The starting design was a helical minibinder of 64 residues, modelled with its fourth and fifth helices resting against a bacterial MBL fold hydrolase. No binding was measured: every structure and outcome described here is a computed prediction.

Target sequence: MTFAGKNALDTPMEGLLSGPTSRLPYQQNVLLRSYVLERPQGNMIVYNSPGVSEAAAAILDRGRPARLLINHAHEAMYRQPALDVPVWVHTKDRAETARSIRIAGTFDKRQMIADDLEVIPTPGHTAGTTSYLWDNGTHRFLFTGDFIWIEDAEWKAVVLDPRSRSDYVASLQRVREIEFDVLVPWGTTETDAPYGLVADQHEKRARIDAVIDRVRAGGSR

Starting binder sequence: MTVEEQAEEALEMMEAGLPKEALRGMPDDVFDRLVDLATTAADLQRLAMAATPEQFERLAQKRQ

Predicted starting complex, target first:
């Protein structure tokens, strides 16, 4: 049984189950979400946010998740979630994340962690930034966190350190060649959908090429 | 030292890789000024990561 209202899980599109939104404290038109991957083999959570703690009862009602998958260390600004779940992050972001969140395990390479779920390191935003590719039978979702986000319907980077720009471009080039039809960032603006659905792989590649062009031109987004 | 000078010194300390040290024991008025000075995405991220729960909430309120 789930509570109606703020502690309930939402379905922003078919196949995508999200917790309550939280506002990014220093850019308050940006809404952050955590996602529940509802799977017969066992549920997973992608991204940390206050929504995990707020929806903990509703999440457990769907089945205790096996892991919470972190895209990058800055999700630790929200500290330890109030849900007992093993938290996993890339090795290169472990030390910073572990200051605030108990880490149960790490990833160090591109790998499948289930038949339907792939871990894809995409460094650039942070050294350990990692995207997750989930195929639920209907859609192939790429959870990009802060690697690619959405503002005014445009796909954008978040370059924090200019010295990481070449790694960012290399990661974008890799993702350009990965088949997916729904981009799911950690945050989108409050006037955007929480996802980017593309009509085909030609559109998907064009959107990624636009991000590459801006990053190569010295942009931070 | 003035509020302005304390906030500027804290910003330099954060940028040098010591954000928790910079924020330790910081008075609220100095913190508010530091938030005003933290204009880059990187500085705001450092601040959010190092802030106490009270400071984090104060950051969110000030940036509204």

From helix 4, the binder's Leu44 and Ala48 lay against target Tyr26, Gln45 hydrogen-bonded to Tyr26 and His74, and Met49 touched His74, Ala76, Met77 and Glu96. From helix 5, Phe56, Leu59, Ala60 and Arg63 gathered around the target loop bearing Pro25 and Tyr26. Each step modified the current lead, meaning the best design up to that point.

The first step, Glu12Arg + Lys20Gln + Gln45Glu + Glu57Lys, seemed to hurt predicted binding badly, and the complex could not be placed reliably. Only binder Gln45 had made steady contact, and glutamate cannot donate hydrogen bonds as its amide could. With four charges changing together, however, the cause remained open.

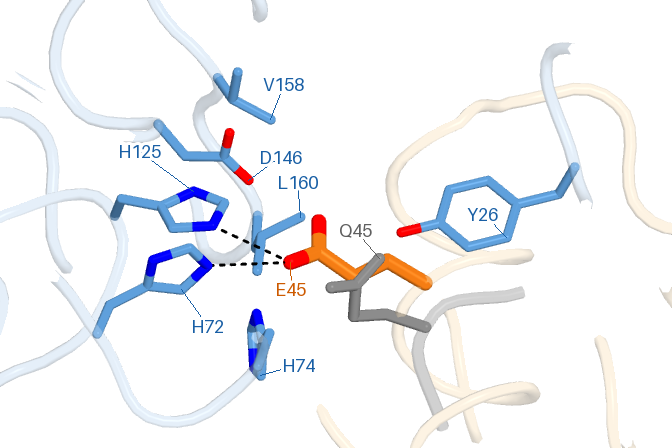
Gln45Glu near target Tyr26, His74, His125 and Asp146, with the old side chain gray, the new one orange and target residues blue. Here and below, any dashes link polar atoms that lie close in one sampled model; some don't hold up in repeat predictions, and the text doesn't count them.

Following Leu44Tyr + Phe56Trp, predicted binding was reduced and the pose became uncertain. Binder Leu44 had touched target Tyr26, while Phe56 had nestled against Pro25, Met77 and Tyr78. The larger aromatic replacements may have crowded these surfaces.

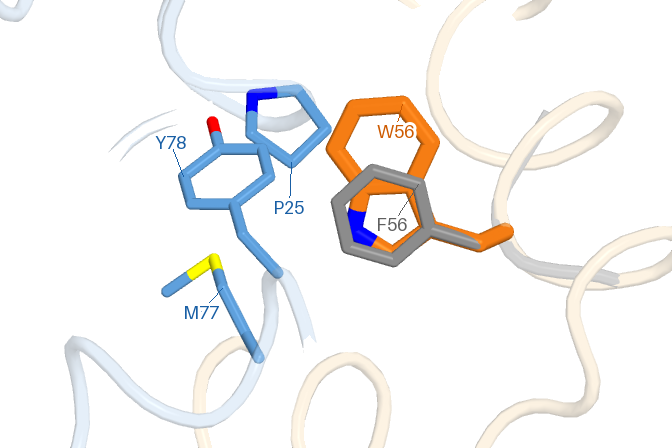
Phe56Trp, laid onto the earlier pose, with target Pro25, Met77 and Tyr78.

With Leu44Phe + Leu59Asp + Ala60Arg + Arg63Ala, binding would probably be severely compromised, and no dependable pose emerged. All four positions had touched the target's Pro25 or Tyr26. Aspartate put a charge where leucine had offered a nonpolar surface, and alanine could not reproduce arginine's hydrogen bond to the Tyr26 backbone.

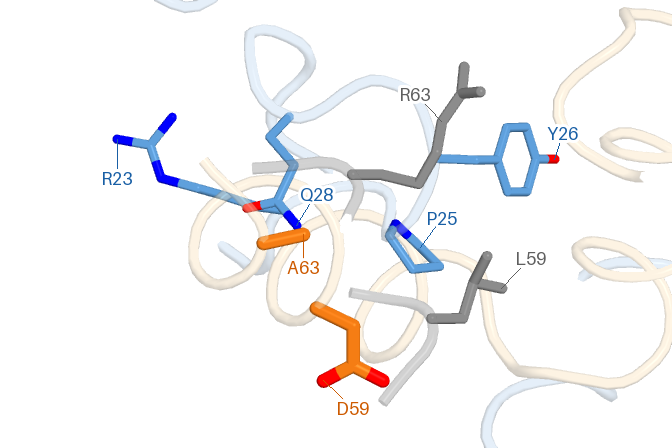
Leu59Asp and Arg63Ala, laid onto the earlier pose, with target Pro25, Tyr26 and Gln28.

Ala42Arg + Phe56Val + Leu59Lys + Arg63Trp appeared very harmful to modelled binding and left the binder's position unresolved. Binder Ala42 had only grazed target Leu160. The other substitutions shrank, charged or reshaped the side chains covering Pro25 and Tyr26, plausibly spoiling their fit.

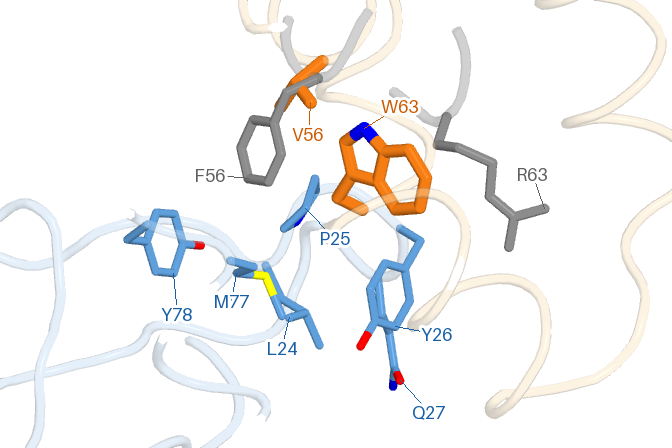
Phe56Val and Arg63Trp, laid onto the earlier pose, with target Pro25, Tyr26, Met77 and Tyr78.

Leu44Ile + Gln61Met seemed to damage predicted binding heavily, again without a trustworthy pose. Binder Gln61 had no regular partner on the target, whereas Leu44 met Tyr26. Isoleucine branches closer to the backbone than leucine and might fit that ring differently, although its effect was not isolated.

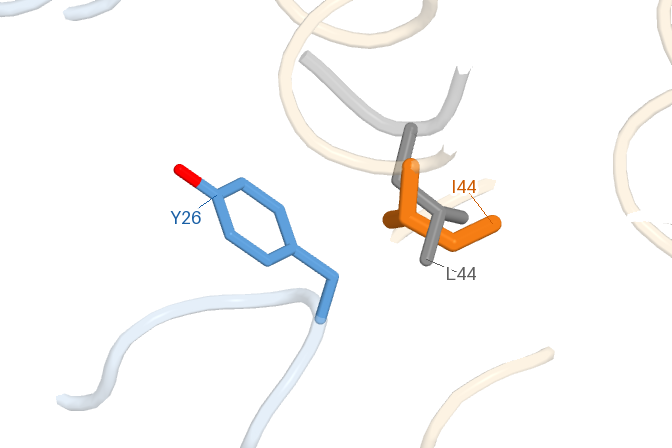
Leu44Ile beside target Tyr26.

After Ala50Tyr, computed binding was reduced and the pose was doubtful. This helix 4 alanine had made no steady contact with the target, so the contacts did not explain the loss.

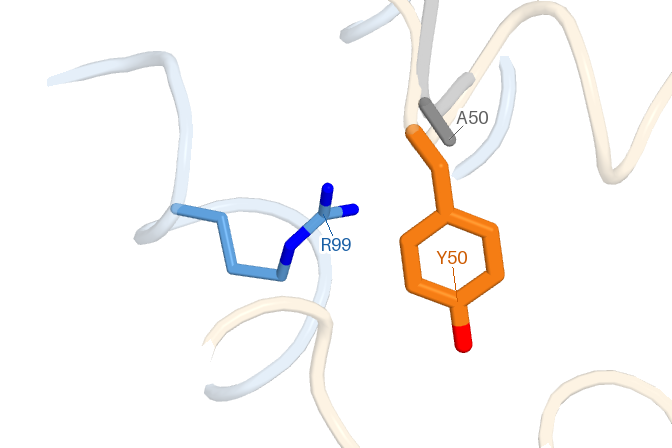
Ala50Tyr near target Arg99.

If Leu44Tyr + Gln45Tyr + Met49Val + Arg63Asn were made, binding would probably be compromised; the model settled on no clear arrangement. Two bulky rings replaced residues facing target Tyr26, while the shorter valine and asparagine may have fallen short of the partners of binder Met49 and Arg63.

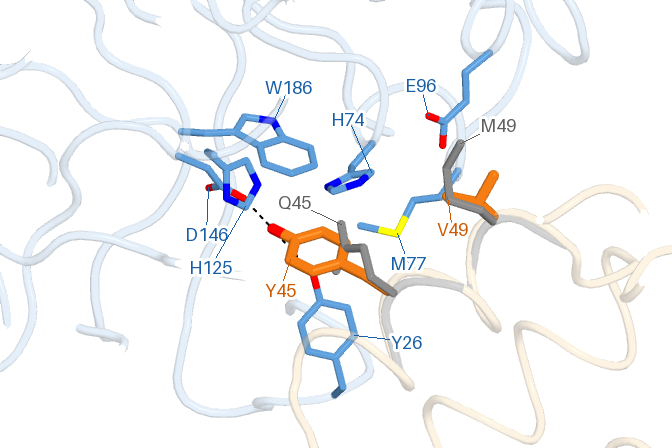
Gln45Tyr and Met49Val with target Tyr26, His74, Met77 and Glu96.

Ala48Arg + Arg63Leu looked strongly unfavorable for predicted binding and gave no reliable pose. Binder Ala48 had sat against target Tyr26 and Met77, probably with little room for arginine. Leucine at 63 also gave up the side-chain hydrogen bond to the Tyr26 backbone.

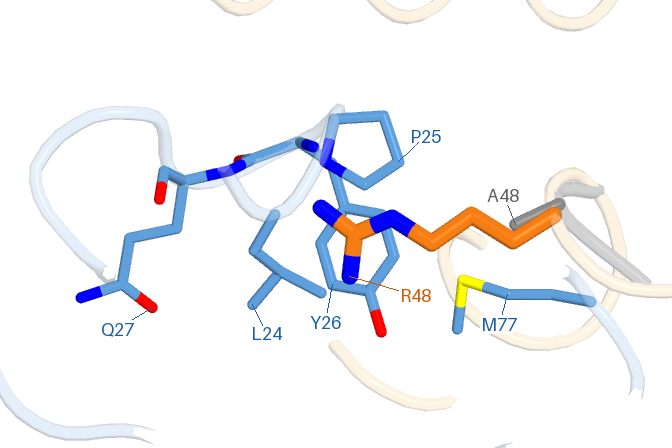
Ala48Arg, laid onto the earlier pose, with target Pro25, Tyr26 and Met77.

For Phe56Met + Arg63Leu, the model suggested substantial harm to binding and could not position the binder with confidence. A flexible chain replaced the flat ring against target Pro25, Met77 and Tyr78. Arg63Leu had now appeared in two large losses, which implicated it without proving it responsible.

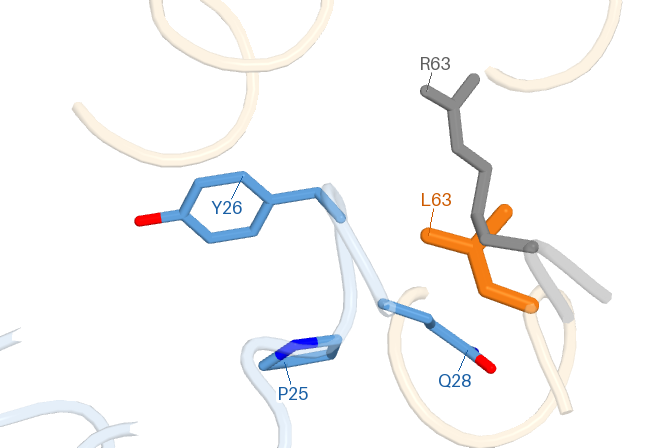
Arg63Leu with target Pro25, Tyr26 and Gln28.

Following Ala41Ile + Ala60Asp, predicted binding was essentially unaltered, and the starting design remained the lead. Binder Ile41 reached target Gln27 and Trp149, whereas Asp60 only brushed Pro25 and Gln28. The pose shifted, adding hydrogen bonds from binder Gly17 to target Arg163 and from Gln45 to His125 and Asp146, but losing some packing on His74, Ala76 and Met77. Gains and losses apparently balanced.

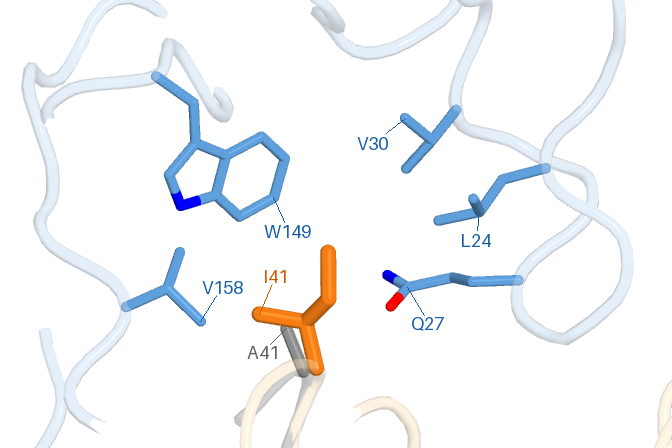
Ala41Ile, with the old binder laid onto the new pose, near target Gln27 and Trp149.

With Asp28Glu + Met49Ser, binding would probably be improved, and this variant became the current lead. Binder position 28, in helix 3, made no steady contact before or after, and serine surrendered all of Met49's contacts. Yet the binder shifted so that its Gly17 backbone bonded to target Arg163, Ala41 met Trp149 and Leu44 met Gln27, while some packing on His74, Met77 and Tyr78 disappeared. Removing methionine may have allowed a better seating, though neither substitution was tried alone.

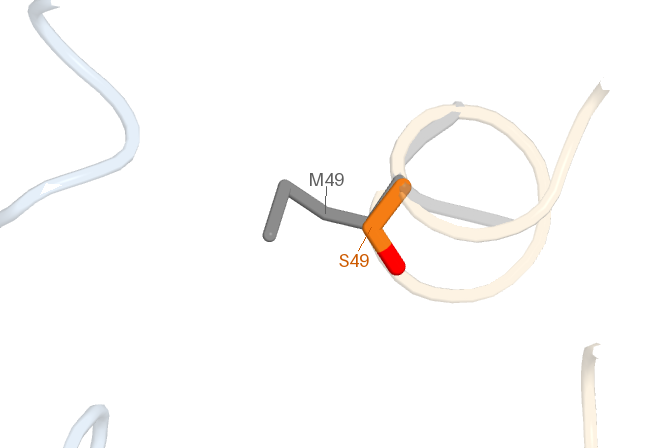
Met49Ser, with the old binder laid onto the new pose and no target residue close enough to draw.

Ala16Asp + Ala41Leu + Arg46His + Ala60Leu appeared to weaken predicted binding sharply, leaving the pose in doubt. In the current lead, Arg46 lay along target Leu160 and hydrogen-bonded to Ser220 and to the backbone of Val159 and Leu160. Histidine probably lacked the reach to do the same. The three alanines, near target Pro162, Trp149 and Pro25 respectively, also grew larger and could have contributed.

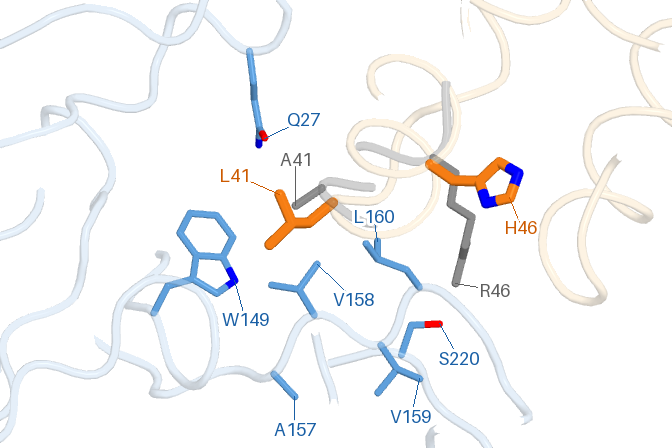
Ala41Leu and Arg46His, laid onto the earlier pose, with target Trp149, Val159, Leu160 and Ser220.

Leu18Asp + Gln45Glu + Ser49Phe + Ala60Glu seemed to help predicted binding, and all four were carried forward. Binder Asp18, at a previously uninvolved loop position, formed a salt bridge with target Arg163. Phe49 laid its ring against Tyr26, His74 and Met77, where serine had touched nothing, and Glu60 kept the contact with Pro25. Glu45 packed against Tyr26, His74 and Leu160 and hydrogen-bonded to His74 and His125, although it sat near the like-charged Asp146, formerly a partner of Gln45. Credit could not be divided, but Gln45Glu, also part of the first step, was evidently acceptable in this setting.

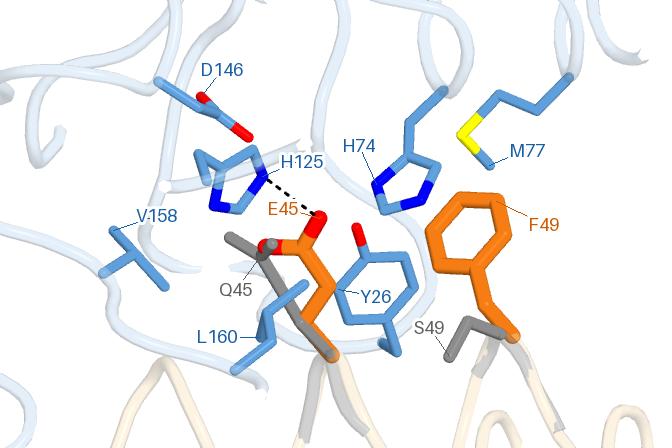
Gln45Glu and Ser49Phe with target Tyr26, His74, Met77, His125 and Asp146.

Following Asp18Ser + Ala41Gly + Glu45Ser + Arg46Glu, predicted binding was greatly reduced, with no credible pose. Serine could neither form the salt bridge to target Arg163 nor readily span the gap to the histidines. Glycine removed the methyl group facing Trp149, and glutamate could not donate arginine's hydrogen bonds to the target backbone.

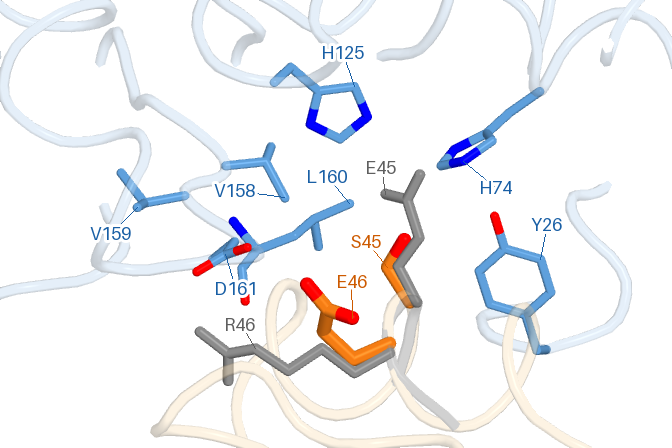
Glu45Ser and Arg46Glu, laid onto the earlier pose, with target His74, His125, Val159 and Leu160.

If Glu60Pro were made, binding would probably be severely compromised. Proline scarcely touched target Pro25, binder Leu59 lost Tyr26, and Arg46 lost its bond to Ser220. Lacking a backbone amide hydrogen, proline probably distorted helix 5 and so disturbed contacts beyond its own.

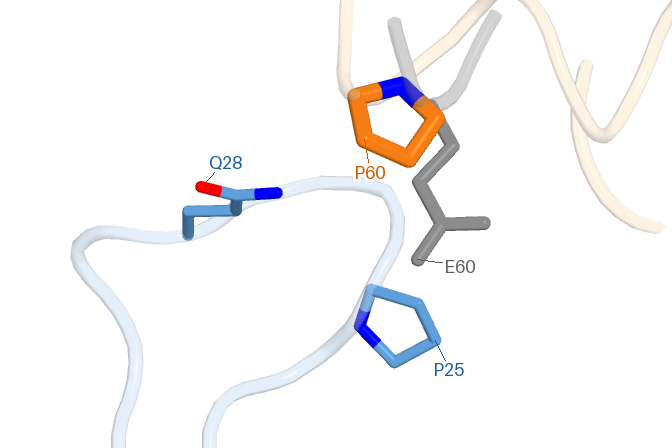
Glu60Pro with target Pro25 and Gln28.

Glu57Lys appeared to benefit predicted binding and was retained. Neither side chain at this helix 5 position steadily touched the target, so the contacts offered no explanation, though the altered surface charge may have mattered. Its success alone showed why the first step's loss could not be charged to every substitution in it.

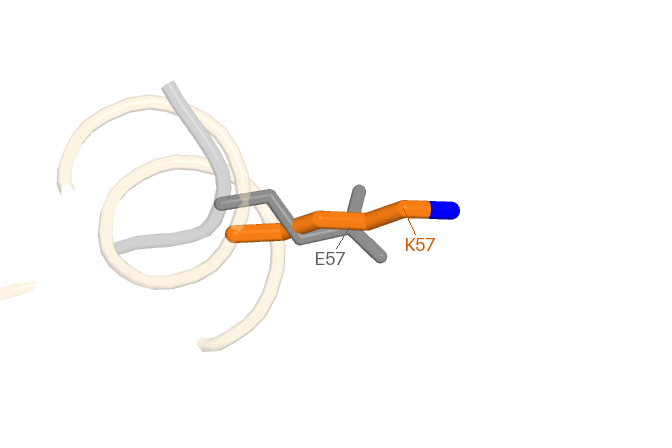
Glu57Lys, with no target residue close enough to draw.

This last lead was the best design overall, with a confidently modelled interface and a predicted binding far better than that of the start. Its net changes were Leu18Asp + Asp28Glu + Gln45Glu + Met49Phe + Glu57Lys + Ala60Glu.

Final binder sequence: MTVEEQAEEALEMMEAGDPKEALRGMPEDVFDRLVDLATTAADLERLAFAATPEQFKRLEQKRQ

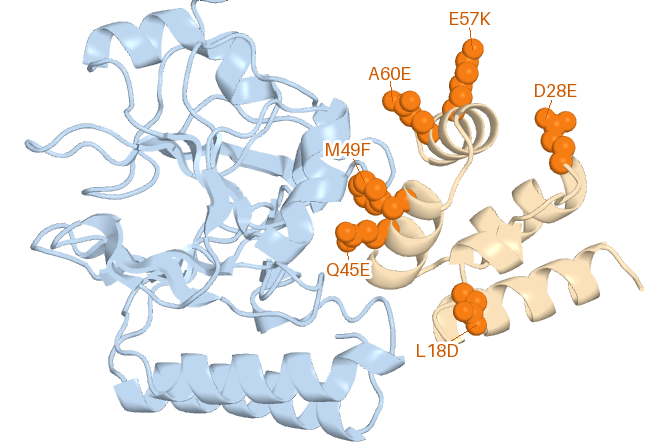
The final complex, with the target pale blue, the binder pale orange and side chains that differ from the start shown as orange spheres.

For this target, the predictions favored covering Pro25, Tyr26 and Gln27 with close packing: binder leucines at 44 and 59, a small alanine at 48, phenylalanines at 49 and 56, and the long side chains of Glu60 and Arg63. Toward the other side of the site, they favored Ala41 against target Trp149, glutamate at 45 accepting hydrogen bonds from the histidines, arginine at 46 donating them to the Val159 and Leu160 backbone, and an acidic residue at 18 opposite Arg163. Away from the interface, lysine was preferred to glutamate at 57.

The clearest things to avoid were proline at binder position 60 and tyrosine at 50, each tested alone. Every variant that replaced Leu44, Arg46, Ala48, Phe56, Leu59 or Arg63 also fared worse, but always alongside other substitutions, so the predictions supported keeping these residues without showing that each was indispensable.